# Nanobody recognition of a DUF2203 protein

The target is a DUF2203 domain-containing protein from Planctomycetota.

Target sequence, possibly a single domain: MGSEKDASDSQSAEKQFTVDSANKTLPLVRAIVRDIVELYRDVSERKSRLEGLRKRRGKSSQSQDDPYREEVEQIQQDLDKDVAKLQGFVDELNDIGIELKDPAVGLVDFPTQMDGKTAFLCWQLGETEVQFWHTVEAGYANKEPLTTRPTDHAV

Starting nanobody, numbered sequentially along the chain: QVQLVESGGGLVQAGDSLRLSCAASGLPSSFNVMGWFRQAPGREREFVASIHWDFSPKYGTDSVKGRFAISRDNAKNTMYLQMNSLKPEDTAVYYCAARGFWTSSNKYKYWGQGTQVTVSS

Predicted structure:
């Protein structure tokens, strides 16, 4: 159970990115994030439709007299499969050390170090390369261009 | 302050049922997945079941599927695990946990202190 342990490595120290290593992952990351954004949009639309169907049918789908019961159940089953697929894509990003921040626009953070402190390189679907970073405290809303900040390499 | 508080554990006989409860307080709305995990002495913690507020529940193993049912009460902000047909192998400490959907499915941030379930033969 040692403290050296690894715990610091497990806390993402070993999954640190530099600007160069983040950009090298972008062909893969872009493909995964595009799949997330497309499926998220589709899932969101179908979820809204399902909610609308349930409102029109009243309180419970347990009624044996409900003519739409089988249709609603099939829509829910299909939705459940795609939600599981969406989670699988998110797990793929996390396995390579990248955090999804906004599934609607495809925003991700790459953990990095700036001046020995934890920070994030951020990238959004549609951007050609990693161009911005932010501290944990500042967040994406206060991101800064890489051209104004020293770049530290992760181990 | 985020707190997850389990209750409903105890000592029962094989074949009995128990219902575990997890009362959540202070949980941010982005933490929209809750789950049950269990850990027997000398074994790794294992996934039992999870529920997303908008989607169908998931279950861990075939032996749990069909015997256990996860549910929630939105008005009480409480999650439940109904455990039927209990077996001695279900003996463990059961933990309630919470995560955001957009995180890894195995990285739960908030955890309860656990409730002991003991099933004697």
């Amino acid at each position: 159970m040692g403290s050296e342990k690894d715990a610091s490595d497990s806390q993402s120290a070993e999954k640190q990115f530099t600007v160069d290593s983040a950009n090298k992952t972008l062909p893969l990351v872009r493909a995964i994030v595009r799949d997330i954004v497309e499926l998220y949009r589709d899932v969101s639309e179908r979820k809204s439709r399902l909610e609308g169907l349930r409102k029109r049918r009243g309180k419970s789908s347990q009624s044996q007299d409900d003519p739409y019961r089988e249709e609603v159940e099939q829509i829910q089953q299909d939705l459940d499969k795609d939600v599981a697929k969406l989670q699988g894509f998110v797990d793929e990003l996390n396995d390579i050390g990248i955090e999804l921040k906004d599934p609607a626009v495809g925003l991700v953070d790459f953990p990095t170090q700036m001046d020995g402190k934890t920070a994030f390189l951020c990238w959004q679907l549609g951007e050609t390369e990693v161009q911005f970073w932010h501290t944990v405290e500042a967040g994406y809303a206060n991101k800064e261009p890489l051209t104004t900040r020293p770049t530290d390499h992760a181990v | 302050q985020v707190q997850l508080v389990e209750s409903g554990g105890g000592l029962v006989q094989a074949g009995d049922s128990l219902r575990l409860s997890c009362a959540a307080s202070g949980l941010p709305s982005s933490f929209n997945v809750m789950g049950w995990f269990r850990q027997a002495p000398g074994r790794e913690r294992e996934f039992v079941a999870s529920i997303h507020w908008d989607f169908s529940p998931k279950y861990g193993t075939d032996s749990v599927k069909g015997r256990f049912a996860i549910s929630r009460d939105n008005a009480k902000n409480t999650m439940y695990l109904q455990m039927n047909s209990l077996k001695p192998e279900d003996t463990a400490v059961y933990y309630c946990a919470a995560r955001g959907f957009w995180t890894s499915s195995n990285k739960y941030k908030y955890w309860g202190q656990g409730t002991q379930v003991t099933v004697s033969s």

All structures and outcomes here are computed predictions, not measurements.

## Round 1: F101I+W102R

In the binder's CDR3, Phe101 rests against target Val83, Leu86 and Gln87, while Trp102 covers target Tyr40, Leu86, Val90, Leu100 and Pro103. Replacing both is predicted to be damaging, so the starting design remains the current lead.

The variant has no reliable placement. Removing two aromatics and introducing a charge probably suits this hydrophobic patch poorly, though neither mutation can be blamed individually.

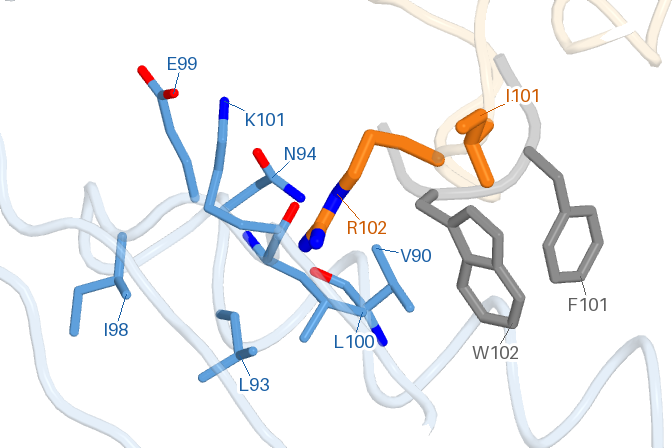
F101I+W102R laid onto the earlier pose near target Val90 and Leu100, with old side chains gray, new ones orange and target residues blue. Only one of the repeated predictions is pictured each time, with dashes for its possible hydrogen bonds; a bond that most other predictions lack is treated as absent in the text.

## Round 2: S104R

Ser104 of CDR3 lies against target Asn94. With arginine here, the modelled interaction gets stronger, and the variant becomes the current lead.

Arg104 keeps that contact and adds a salt bridge to target Asp95, suggesting that a long cation suits this acidic stretch of helix. The pose also shifts, bringing framework Phe37 and Phe47 against the target's N-terminal segment.

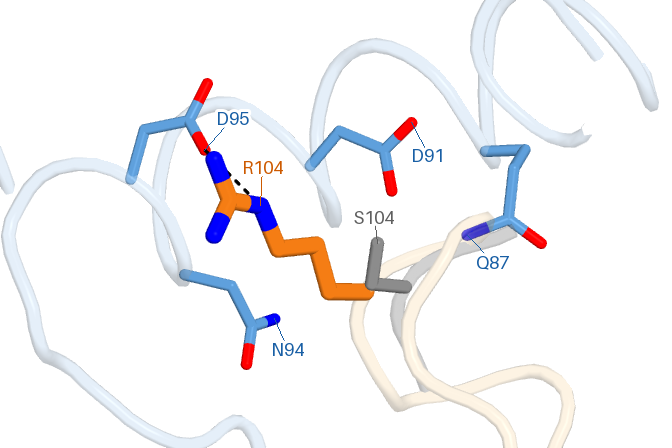
S104R with target Asp91, Asn94 and Asp95.

## Round 3: F101Y

Binder Phe101 contacts target Val83, Leu86 and Gln87, and its backbone hydrogen-bonds to Gln87. Tyrosine brings a large predicted loss and is discarded.

No dependable pose emerges. The site may be too snug and apolar for an added hydroxyl.

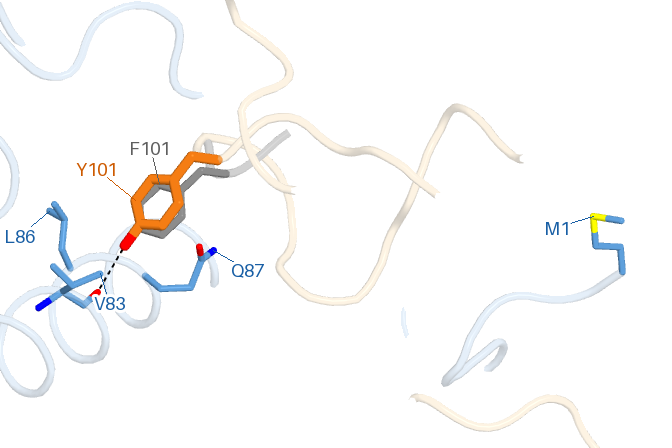
F101Y with target Val83, Leu86 and Gln87.

## Round 4: P57S

Pro57 in CDR2 has no lasting contact with the target. A large predicted gain follows its replacement by serine, which is carried forward.

Ser57 hydrogen-bonds to target Asp80 and nestles against Asp80 and Val83. Serine offers hydrogen-bond donors that proline lacks and may also free the loop's backbone. The pose shifts and the framework contacts from round 2 vanish, so they appear dispensable.

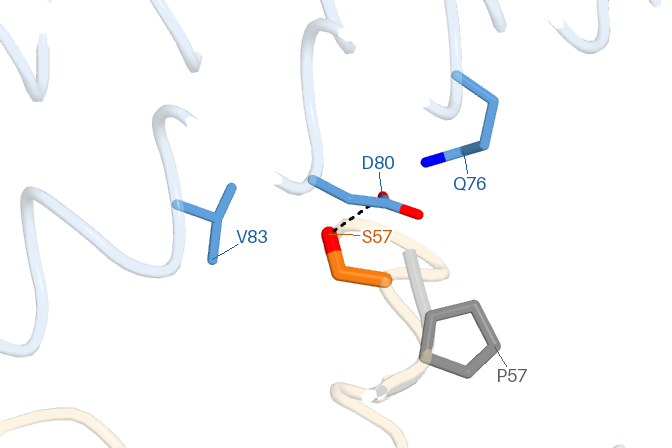
P57S with target Gln76, Asp80 and Val83, the old binder laid onto the new pose.

## Round 5: H52Y+S56D

In CDR2, His52 only grazes target Val83, and Ser56 makes a backbone hydrogen bond to target Gln76. The pair of mutations is predicted to be advantageous and joins the current lead.

Tyr52 lies against Val83 and Gln87 and hydrogen-bonds to the latter, Asp56 retains the backbone bond, and binder Phe55 gains target Leu79. Tyrosine's longer reach is a plausible explanation, although the mutations are not separated here.

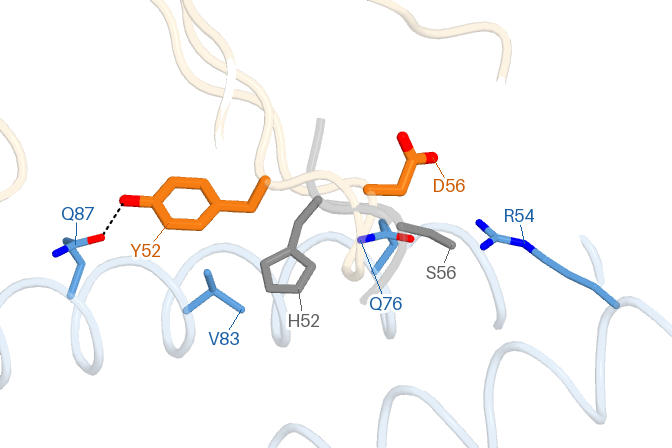
H52Y+S56D with target Gln76, Val83 and Gln87.

## Round 6: S57P

This reversion removes the serine that engages target Asp80 and Val83. The predicted effect is strongly negative, and Ser57 stays.

Proline again finds no steady partner. In the shifted pose, binder Tyr52 loses Gln87 and Phe55 loses Val43. New contacts, including a salt bridge from binder Asp54 to target Arg54, do not compensate. Ser57 seems to position the whole loop.

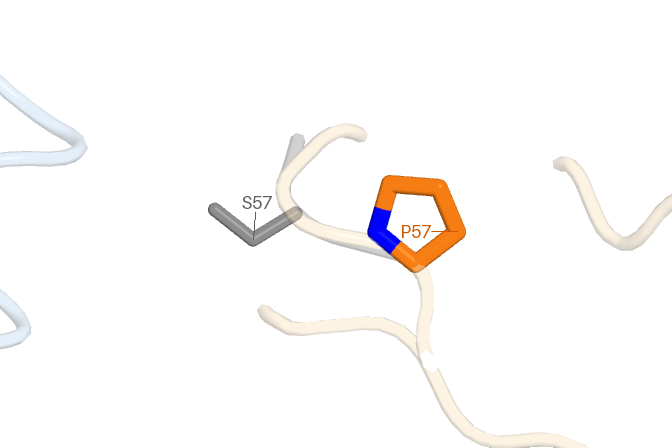
S57P, with the old binder laid onto the new pose and no target residue close enough to draw.

## Round 7: D56G+W102M

Binder Asp56 holds target Gln76 through its backbone, and Trp102 spans the hydrophobic patch from target Tyr40 to Pro103. The combination is predicted to be tolerated, without displacing the current lead.

Gly56 only brushes Gln76. Met102 settles on target Leu100, Lys101 and Pro103, while binder Phe101 trades Val83 and Gln87 for Tyr40 and Pro103, and Phe55 trades Leu79 for Tyr40. The phenylalanines apparently cover ground that tryptophan vacates.

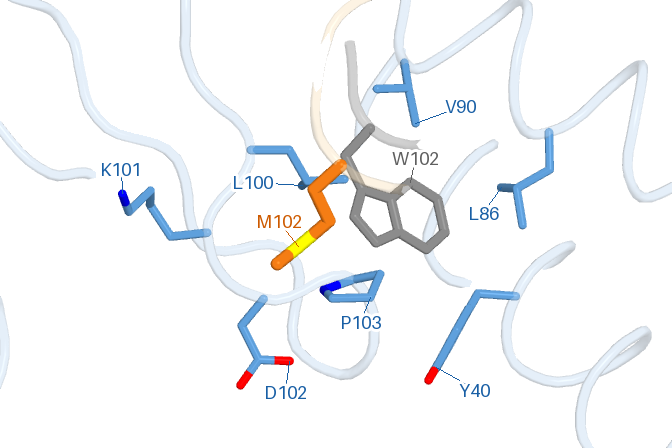
W102M with target Tyr40, Leu100, Lys101 and Pro103.

## Round 8: K109R

Lys109 of CDR3 has no consistent target partner. Arginine leaves the modelled interaction essentially unchanged and is not adopted.

It too stays clear of the target, so this conservative exchange probably has little to act on.

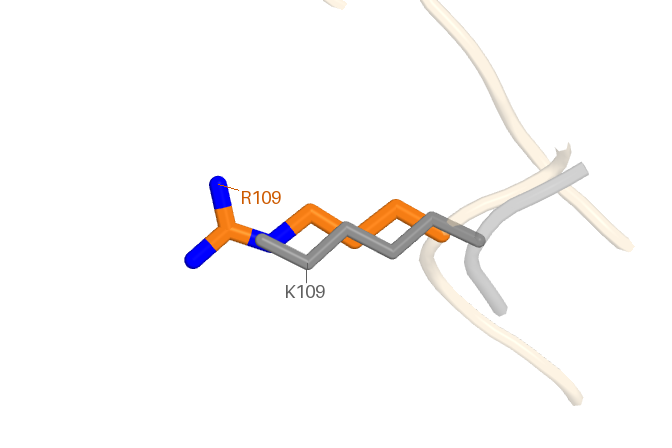
K109R, with no target residue close enough to draw.

## Round 9: Y52R+R104G

Binder Tyr52 engages target Val83 and Gln87. Arg104 by now lies along target Asp91, Asn94 and Asp95, forming salt bridges with both aspartates. On mutating both, the modelled interaction gets weaker, and the current lead stands.

Arg52 and Gly104 make only glancing contacts, and binder Phe55 and Tyr59 lose hydrogen bonds. Losing either the aromatic ring or the charge pairing could explain the result.

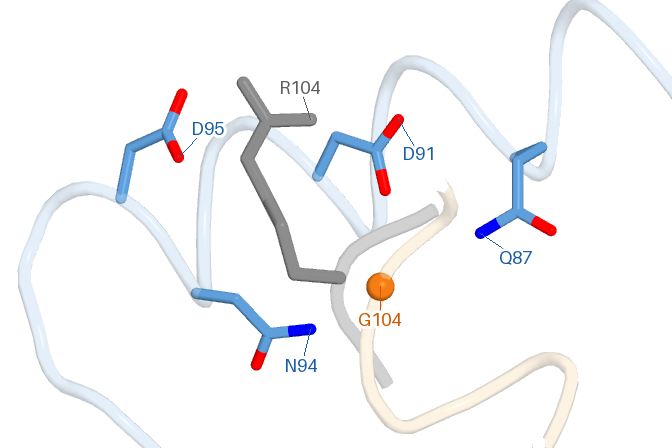
R104G with target Asp91, Asn94 and Asp95.

## Round 10: Y59L+N106Y

Tyr59 of CDR2 sits on target Asp80 and Ala84 and hydrogen-bonds to the Asp80 backbone, while Asn106 of CDR3 hardly reaches target Asp6. The outcome is a predicted loss, so neither mutation is kept.

Leu59, shorter and without a hydroxyl, loses its hold, and binder Tyr52 lets go of Gln87. Tyr106 gains a hydrogen bond to target Asp95, but the disruption of CDR2 probably outweighs it.

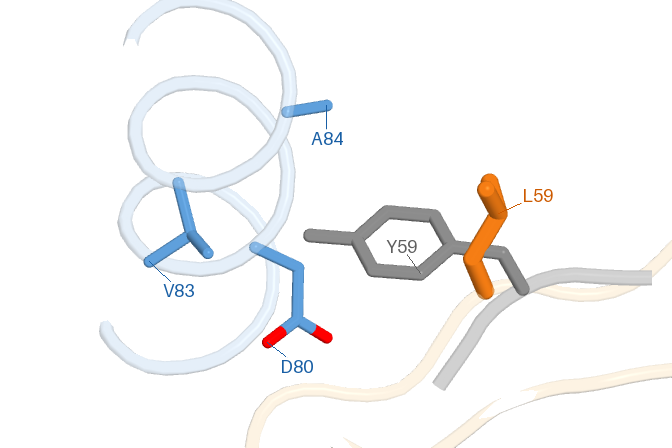
Y59L with target Asp80, Val83 and Ala84.

## Round 11: R104Y+Y108N

In CDR3, Arg104 pairs with target Asp91 and Asp95, whereas Tyr108 merely skims target Ala7. The predicted effect is negative, and both original residues remain.

Tyr104 scarcely meets Asp91 and Asn94, Asn108 has no stable contact, and binder Phe101 loses its backbone bond to Gln87. Together with round 9, this suggests that position 104 needs charge more than bulk, although both rounds include a second mutation.

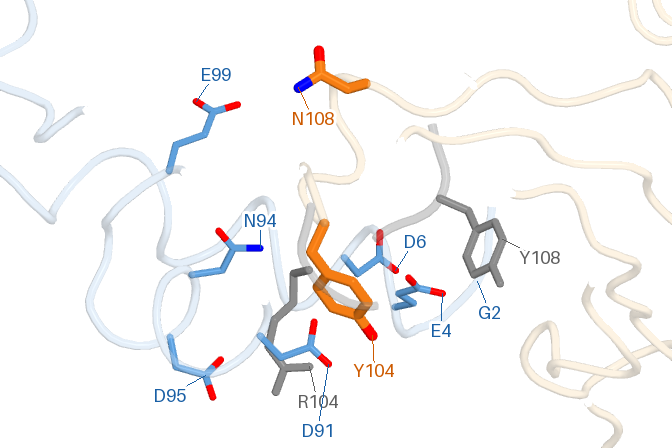
R104Y+Y108N with target Asp6, Asp91, Asn94 and Asp95.

## Round 12: D56G

Binder Asp56, whose backbone bonds to target Gln76, is now mutated alone. Glycine is predicted to be neutral, and the current lead is retained.

Only a faint contact with Gln76 survives, so neither that bond nor the carboxylate seems essential. This points toward Tyr52 as the source of the predicted gain in round 5.

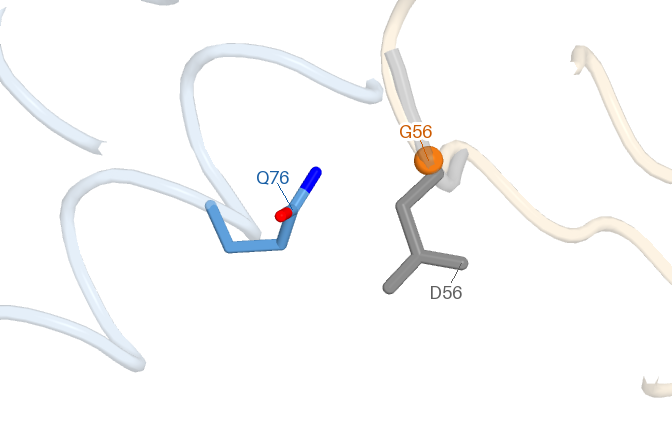
D56G with target Gln76.

## Round 13: G100S

Gly100 of CDR3 makes no persistent target contact. Serine produces no appreciable predicted gain or loss and is set aside.

Ser100 also lacks a partner. Binder Phe47 and Ser50 pick up contacts with the target's N-terminal segment, which again appears to matter little.

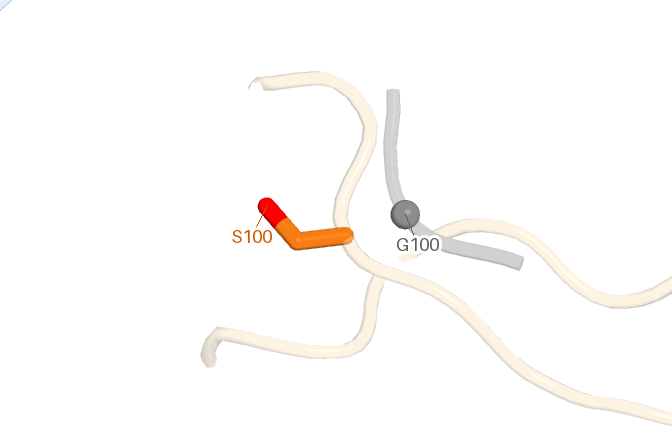
G100S, with no target residue close enough to draw.

## Round 14: W53L+W102M

Trp53 of CDR2 has no regular target contact, while Trp102 occupies the patch formed by target Tyr40, Leu86, Val90, Leu100 and Pro103. The modelled interaction gets stronger with this pair, which enters the current lead.

The pose shifts. Met102 meets target Leu100, Lys101 and Pro103 and adds a backbone hydrogen bond to Asn94. Binder Phe55 and Phe101 give up some contacts but both reach Tyr40, with Phe101 also gaining Val90. Leu53 remains out of contact. Because W102M with D56G was neutral, Leu53 may help indirectly, but the contacts do not show how.

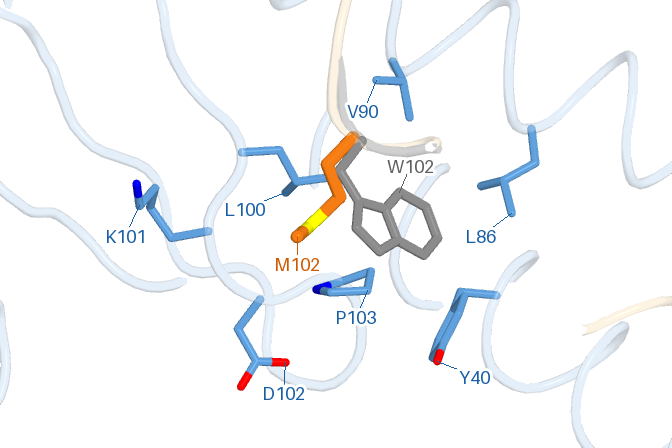
W102M with target Tyr40, Leu100, Lys101 and Pro103.

## Round 15: T103A

Thr103 of CDR3 hydrogen-bonds to target Gln87 through its backbone. Alanine is predicted to be tolerated but offers no advantage, so threonine stays.

The bond persists, as expected for an interaction that does not use the side chain.

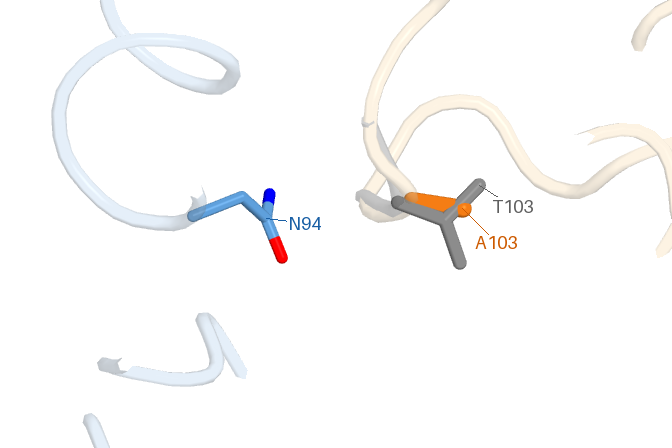
T103A with target Asn94.

## What the target wants from a binder

The best design overall comes from round 14 and carries H52Y+W53L+S56D+P57S+W102M+S104R. Its interface is confidently modelled, with a large predicted gain over the start.

Final sequence: QVQLVESGGGLVQAGDSLRLSCAASGLPSSFNVMGWFRQAPGREREFVASIYLDFDSKYGTDSVKGRFAISRDNAKNTMYLQMNSLKPEDTAVYYCAARGFMTRSNKYKYWGQGTQVTVSS

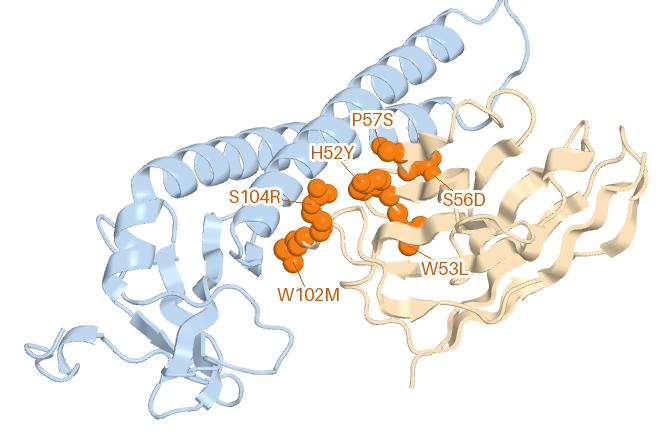
The final complex, with the target pale blue, the binder pale orange and side chains that differ from the start as orange spheres.

In CDR2, the predictions favor serine at position 57, bonding to target Asp80. They also favor tyrosines at 52 and 59, which combine ring packing with hydrogen bonds along the helix from Asp80 to Gln87.

The target's hydrophobic surface is served by binder Phe55, against Tyr40, Val43 and Val83, and by Phe101, against Tyr40, Leu86, Val90 and Pro103. Position 102 accepts tryptophan or methionine, with methionine preferred when accompanied by Leu53.

The target's Asp91 and Asp95 favor arginine at binder position 104. Binder Arg99 and Ser105, never varied, add hydrogen bonds to Gln87 and Asp91 respectively. Positions 56, 100, 103 and 109 tolerate the modest changes tried.

The predictions argue most clearly against proline at 57 and tyrosine at 101. Paired mutations also caution against removing the charge at 104, replacing either CDR2 tyrosine, or combining isoleucine at 101 with arginine at 102. Extra contacts with the target's N-terminal segment bring no consistent predicted benefit.